Side-chain changes in a minibinder against a DUF4242 domain protein

The starting design is a 63-residue minibinder that lays its first helix across a largely helical surface of a DUF4242 domain-containing protein from Pseudomonadota. Its second helix touches only at the edge. All structures and binding effects here are predicted by computation, not measured in a laboratory.

Target: MNNYIVTHTFKSKEAKEAFAKAGEGISEEEQIQSMTGENAACQMSWETPGDSLTMFCYWKAKSPDDVNTMLADYNEFFEPHQFELTNEPIKFTA

Starting design: SEAAYERTVDILNLQIQIRWVKRLLRQAEAAFAGGDEGAAADIRKWRRMARRLYRELREVEAQ

Modelled complex:
């Protein structure tokens, strides 16, 4: 498993807002389950405020293609995802 | 224009929810095929939710 910071870019402001609201009918556990598989698992996500069309995710995955497979159902709402291979995160806590 | 924006968000939201629910349904179907009896209840739940979401989408699109 490799570490990726993934930039997801929504195609529109409407898509960004619609996606942010989509989880209201689905439990947090079920949301996590939907983004967790043998070949890729989302570890953390950052939404952006304002008019930015991006969100950022930390994924553990075998390859970028495995992340793209996990997210294929949502392709019409996003631009092609951008991947940055990283080392393990360093957490600084207070 | 604000009304048009909100209608677009509502349509997209329902479309995204349907895709999410259908993914959860596929996962539950795979688990059931693999011997997880508890997945049968999840399959029924996600099928019901998908039907409701499609109905809501049709209603919004008809406005």
């Amino acid at each position: 498993m490799n570490n990726y910071i993934v930039t997801h870019t929504f195609k529109s402001k409407e898509a960004k807002e619609a996606f942010a609201k989509a989880g209201e009918g689905i439990s947090e556990e079920e949301q996590i389950q939907s983004m967790t598989g043998e070949n890729a698992a989302c570890q953390m996500s950052w939404e952006t405020p304002g008019d930015s069309l991006t969100m950022f995710c930390y994924w553990k995955a075998k390859s970028p293609d495995d992340v793209n497979t996990m997210l294929a159902d949502y392709n019409e709402f996003f631009e092609p995802h951008q991947f940055e291979l990283t080392n393990e995160p360093i957490k600084f806590t207070a | 224009s604000e009304a048009a924006y909100e209608r677009t968000v509502d349509i997209l939201n329902l479309q995204i929810q349907i895709r999410w629910v259908k993914r959860l349904l596929r996962q539950a179907e795979a688990a059931f095929a693999g011997g997880d009896e508890g997945a049968a209840a999840d399959i029924r739940k996600w099928r019901r939710m998908a039907r409701r979401l499609y109905r809501e989408l049709r209603e919004v699109e008809a406005q």

Each mutant is built on and compared with the reference, the best design so far. All changes are in the binder.

The first mutant combines R19K and W20M. Arg19 contacts target Asp73, Glu76 and Phe77, while Trp20 lies against target Ala22, Gly23, Ile26 and Gln31 and hydrogen-bonds to Ser34. The modelled interaction gets much stronger, and this becomes the reference. Lys19 keeps a hydrogen bond to the Asp73 backbone and adds Tyr74, while Met20 retains Ile26 and Gln31. Slimmer side chains may let the helix settle better, though neither change is tested alone.

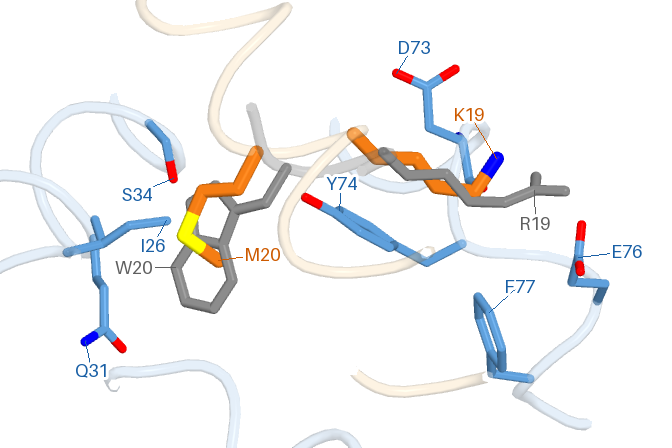
R19K and W20M near target Ile26, Gln31, Asp73 and Phe77, with old side chains gray, new ones orange and target residues blue. The close-ups each come from a single predicted structure, whose polar contacts are dashed; the text goes by what most predictions agree on, which may be fewer bonds.

V9A and L12I alter Val9, which rests on target Glu14, Glu17, Ala18 and Lys21, and Leu12, which touches Glu14 and Phe77. The mutant is a far poorer predicted binder, with no reliable placement on the target. Alanine offers less surface and isoleucine branches closer to the backbone, so either could loosen the packing.

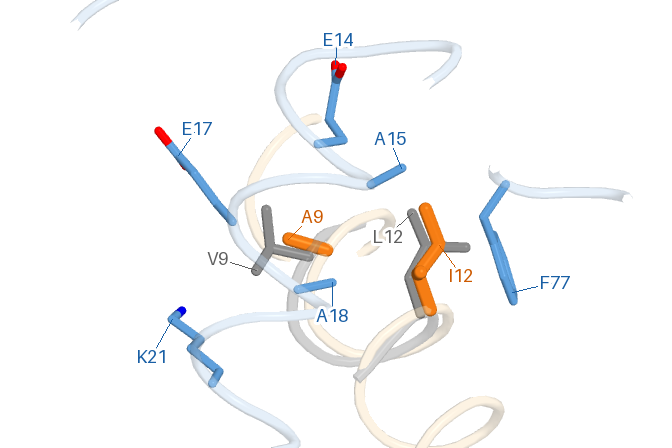
V9A and L12I beside target Glu14, Ala18 and Phe77.

In D10S with I16V, Asp10 only grazes target Lys21, whereas Ile16 sits against target Ala18, Phe19 and Phe77. Predicted binding is essentially unchanged, and the reference stays. Ser10 makes no lasting contact. Val16 loses Ala18 but keeps both phenylalanines, which probably matter more.

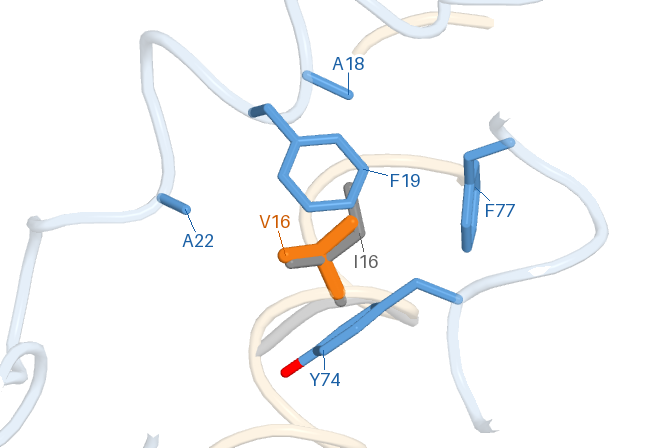
I16V facing target Ala18, Phe19 and Phe77.

K19D and R26D replace Lys19, which lies along target Asp73, Tyr74 and Phe77, and Arg26, which forms a salt bridge with Asp73. The pair is predicted to weaken binding sharply, leaving the pose uncertain. Repulsion from target Asp73 and Glu76 is the likely cause.

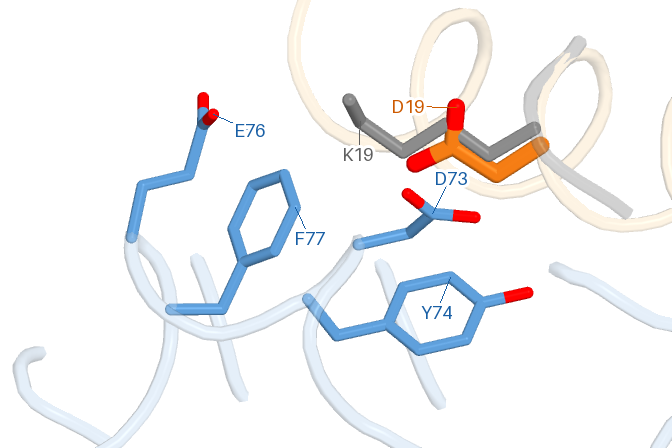
K19D, laid onto the reference pose, near target Asp73 and Glu76.

The next mutant carries I16S and V21L, at Ile16 on the target's phenylalanines and Val21 against target Ile26. The modelled interaction is much weaker, and no dependable complex emerges. A small polar serine would cover the aromatic rings poorly, although Leu21 may share the blame.

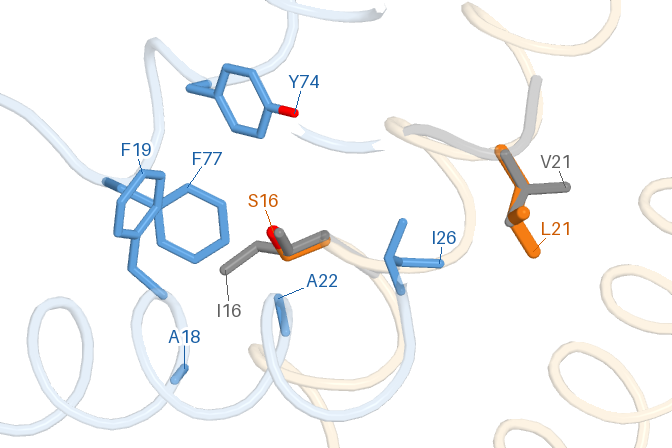
I16S and V21L with target Phe19, Ile26 and Phe77.

T8Q changes a residue touching target Glu14. It comes with R23V, where the arginine hydrogen-bonds to the backbone of target Ser34 and Met70 and pairs with Asp73. Predicted binding falls steeply, with no settled pose. Valine can make none of these polar links, which makes it the likelier culprit.

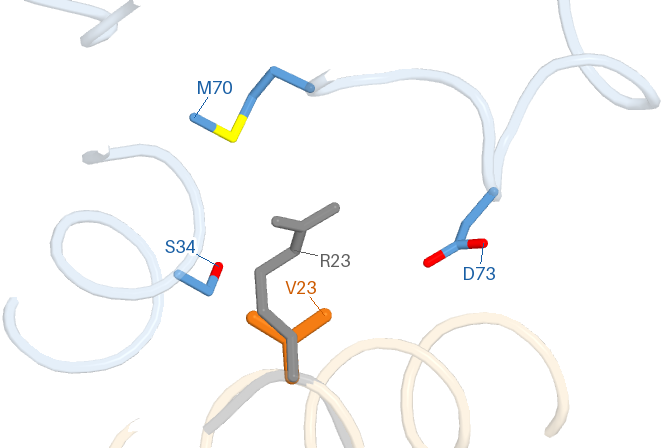
R23V, laid onto the reference pose, with target Ser34, Met70 and Asp73.

I16H and R26Q alter the Ile16 contact with target Phe19 and Phe77 and the Arg26 bridge to target Asp73. This is a much poorer predicted binder, and its position is unresolved. A polar ring may fit badly in the nonpolar patch, while the effect of the lost charge cannot be separated out.

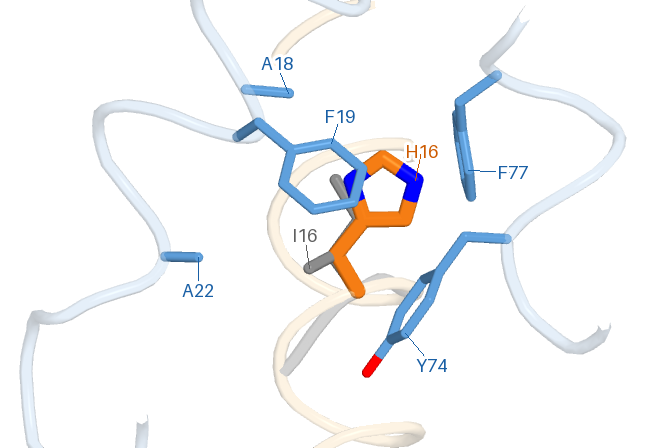
I16H beside target Phe19, Tyr74 and Phe77.

L12Y and N13S involve Leu12, between target Glu14 and Phe77, and Asn13, which touches target Lys21 and hydrogen-bonds to the Ala18 backbone. Together they are predicted to strengthen binding, and the mutant becomes the reference. Tyr12 keeps the leucine's partners and adds Ala15 and Ala18. Ser13 bonds to the Ala22 backbone instead, and binder Ile16 regains contact with Ala22. A broad ring beside a short polar residue plausibly fits more closely, but the credit belongs to the pair.

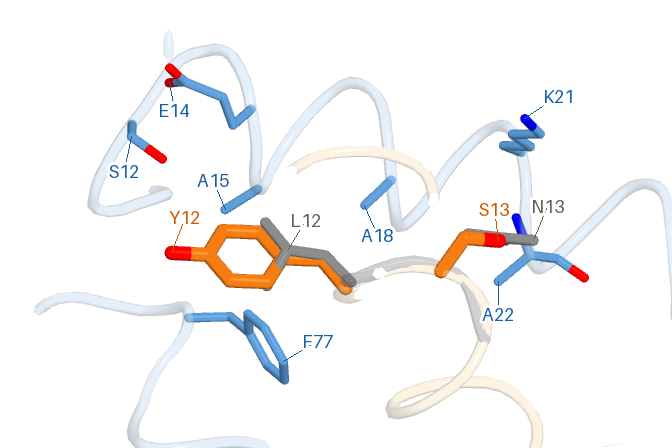
L12Y and N13S among target Glu14, Ala15, Ala18, Ala22 and Phe77.

In Y5H with Q17M, Tyr5 lies on target Lys13, Glu14 and Glu17, hydrogen-bonding to the last, and Gln17 touches target Ala22 and Ile26. The modelled interaction stays about level, so neither change is kept. His5 bonds to both glutamates but loses Lys13, and Met17 trades Ile26 for Gly25. These exchanges appear roughly equivalent.

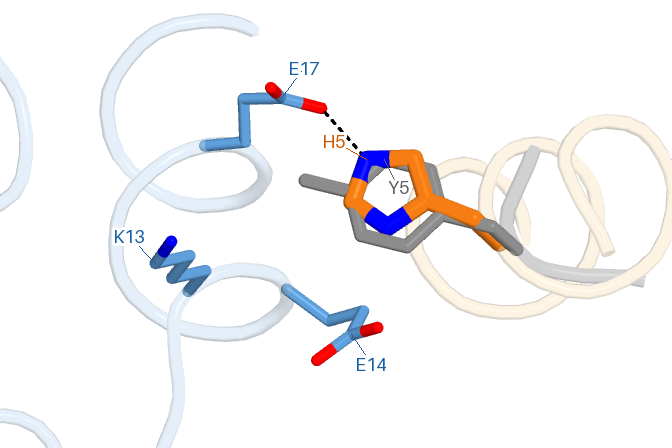
Y5H near target Lys13, Glu14 and Glu17.

Y12K and R23Y replace the Tyr12 ring spanning target Ala15, Ala18 and Phe77 and the Arg23 links to target Ser34, Met70 and Asp73. Binding is predicted to weaken greatly, and the complex is poorly defined. Lysine puts charge on a mostly nonpolar surface, and tyrosine probably cannot reproduce the arginine's bonds.

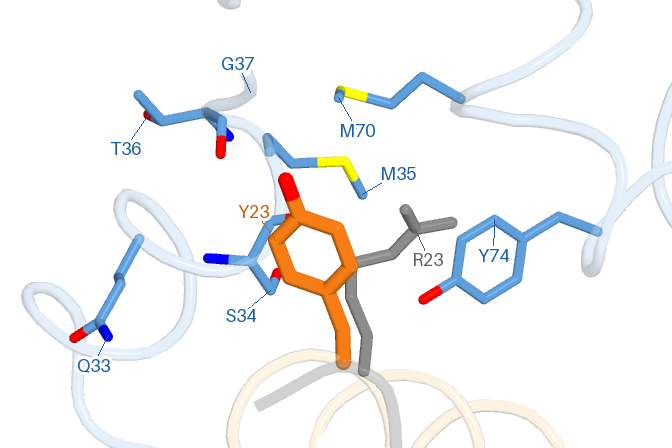
R23Y, laid onto the reference pose, near target Ser34, Met70 and Tyr74.

L24N and R26H concern Leu24, which rests on target Glu30, Gln33 and Ser34, and Arg26, paired with target Asp73. The mutant is a comparable predicted binder, and the reference stands. Asn24 hydrogen-bonds to the backbone of Glu30 and Ser34, while His26 has no stable partner and binder Gln27 loses its bonds to Gln33. The Arg26 bridge seems dispensable, at least with Asn24 present.

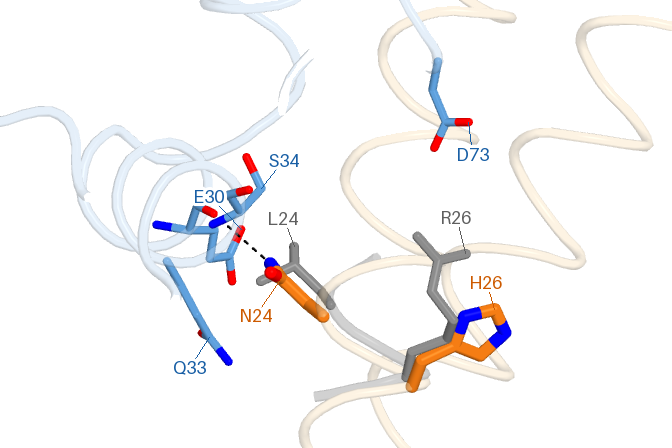
L24N and R26H with target Glu30, Gln33, Ser34 and Asp73.

V21D and W46M act on Val21, now only brushing target Ile26, and Trp46, which reaches target Glu30 from the second helix. Predicted binding hardly moves, and both changes are dropped. Asp21 makes no consistent contact and Met46 scarcely meets Glu30, suggesting that both positions are peripheral.

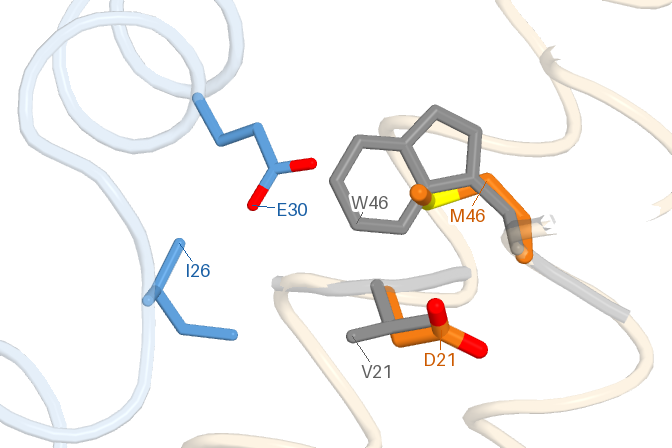
V21D and W46M near target Ile26 and Glu30.

Q15F and K19F change Gln15, which skims target Glu76 and Phe77, and Lys19, which contacts target Asp73 and Tyr74 and now bridges to Glu76. The modelled interaction is about as strong as before, and the reference is retained. Phe15 only grazes the target's Phe77. Binder Phe19 still lies on Asp73 and Tyr74, though the salt bridges from binder positions 19, 23 and 26 disappear. Packing can apparently stand in for charge here.

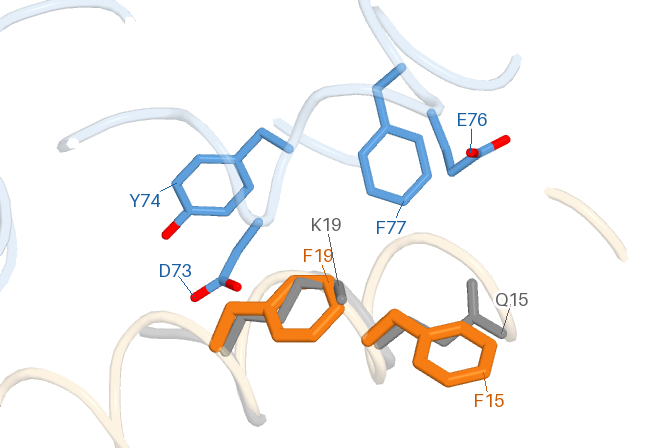
Q15F and K19F facing target Asp73, Tyr74, Glu76 and Phe77.

V9L, at the valine on target Glu14, Glu17 and Ala18, accompanies R23A, at the arginine bonded to target Ser34, Met70 and Asp73. The result is a poorer predicted binder. Leu9 loses Glu14, and Ala23 merely touches Ser34. The missing backbone hydrogen bonds may explain the decline, but the contacts do not show why alanine fares less badly than valine or tyrosine.

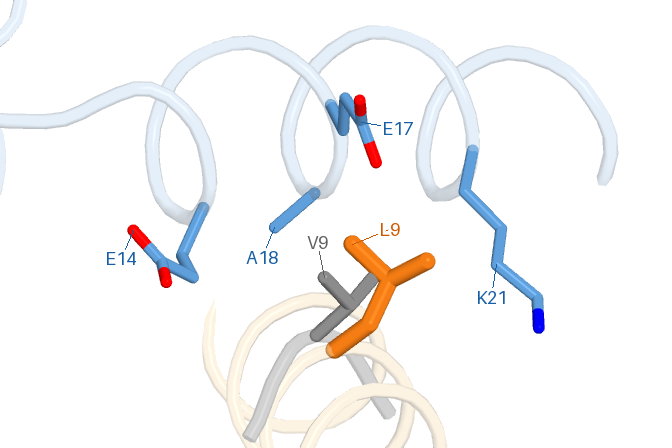
V9L beside target Glu14, Glu17, Ala18 and Lys21.

V9Y and I16W put aromatic rings in place of Val9, on target Glu14, Glu17 and Ala18, and Ile16, on target Ala18, Phe19, Ala22 and Phe77. The modelled interaction gets far weaker, with no trustworthy pose. Either ring may be too bulky for the space between the helices.

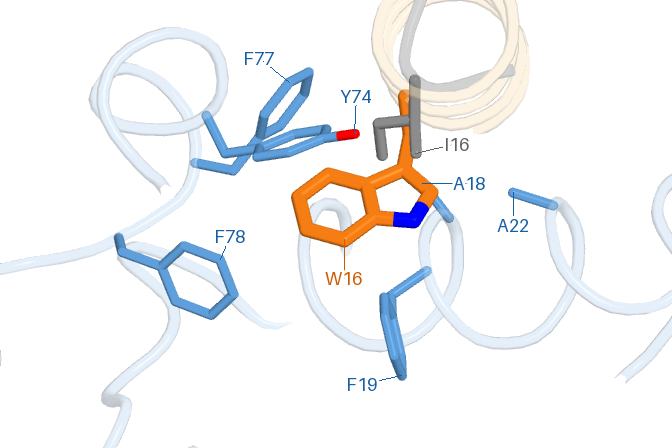
I16W among target Phe19, Tyr74, Phe77 and Phe78.

S13D and K19E replace Ser13, which touches target Ala18 and Lys21 and bonds to Ala22, and Lys19, beside target Asp73 and Glu76. They are predicted to weaken binding severely, and the binder finds no definite position. As with K19D, an acid facing acids is the probable reason, though Asp13 could contribute.

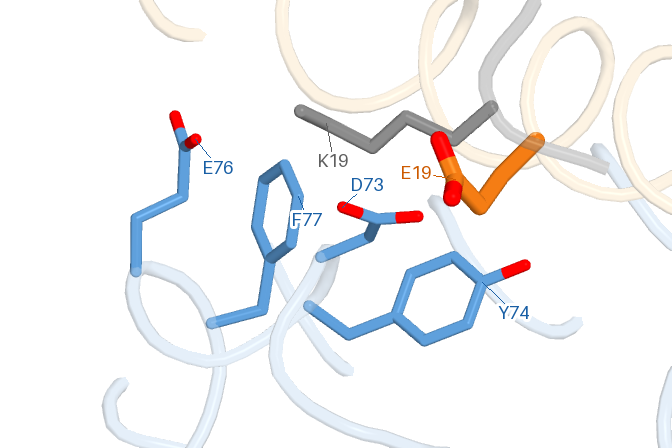
K19E, laid onto the reference pose, near target Asp73 and Glu76.

The best design overall carries L12Y, N13S, R19K and W20M. It is a far better predicted binder than the start, with a confidently modelled interface.

Final design: SEAAYERTVDIYSLQIQIKMVKRLLRQAEAAFAGGDEGAAADIRKWRRMARRLYRELREVEAQ

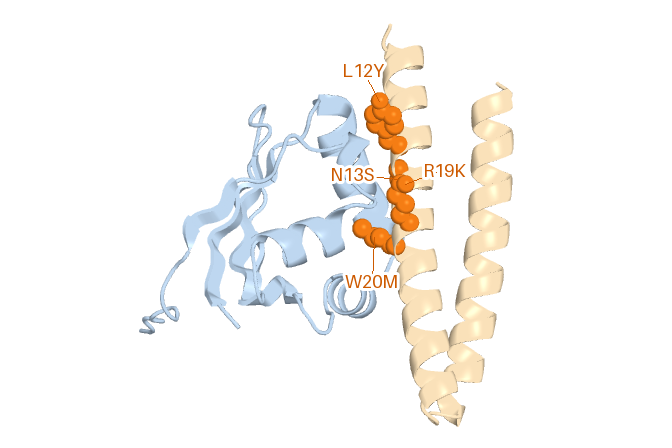
The final complex, with the target pale blue, the binder pale orange and side chains that differ from the start as orange spheres.

Because changes come in pairs, single-position preferences remain inferences. The predictions favor a helix with a compact aliphatic residue, isoleucine or valine, at binder position 16 against target Phe19 and Phe77, and arginine at 23, reaching the backbone of target Ser34 and Met70. They also favor valine at 9, tyrosine at 12 with serine at 13 around target Ala18, and lysine at 19 with methionine at 20. Phenylalanine is tolerated at 19, and binder positions 5, 10, 15, 17, 21, 24, 26 and 46 each accept at least one alternative. The predictions argue against acids facing target Asp73 and Glu76, polar or bulky residues at 16, and replacing Arg23.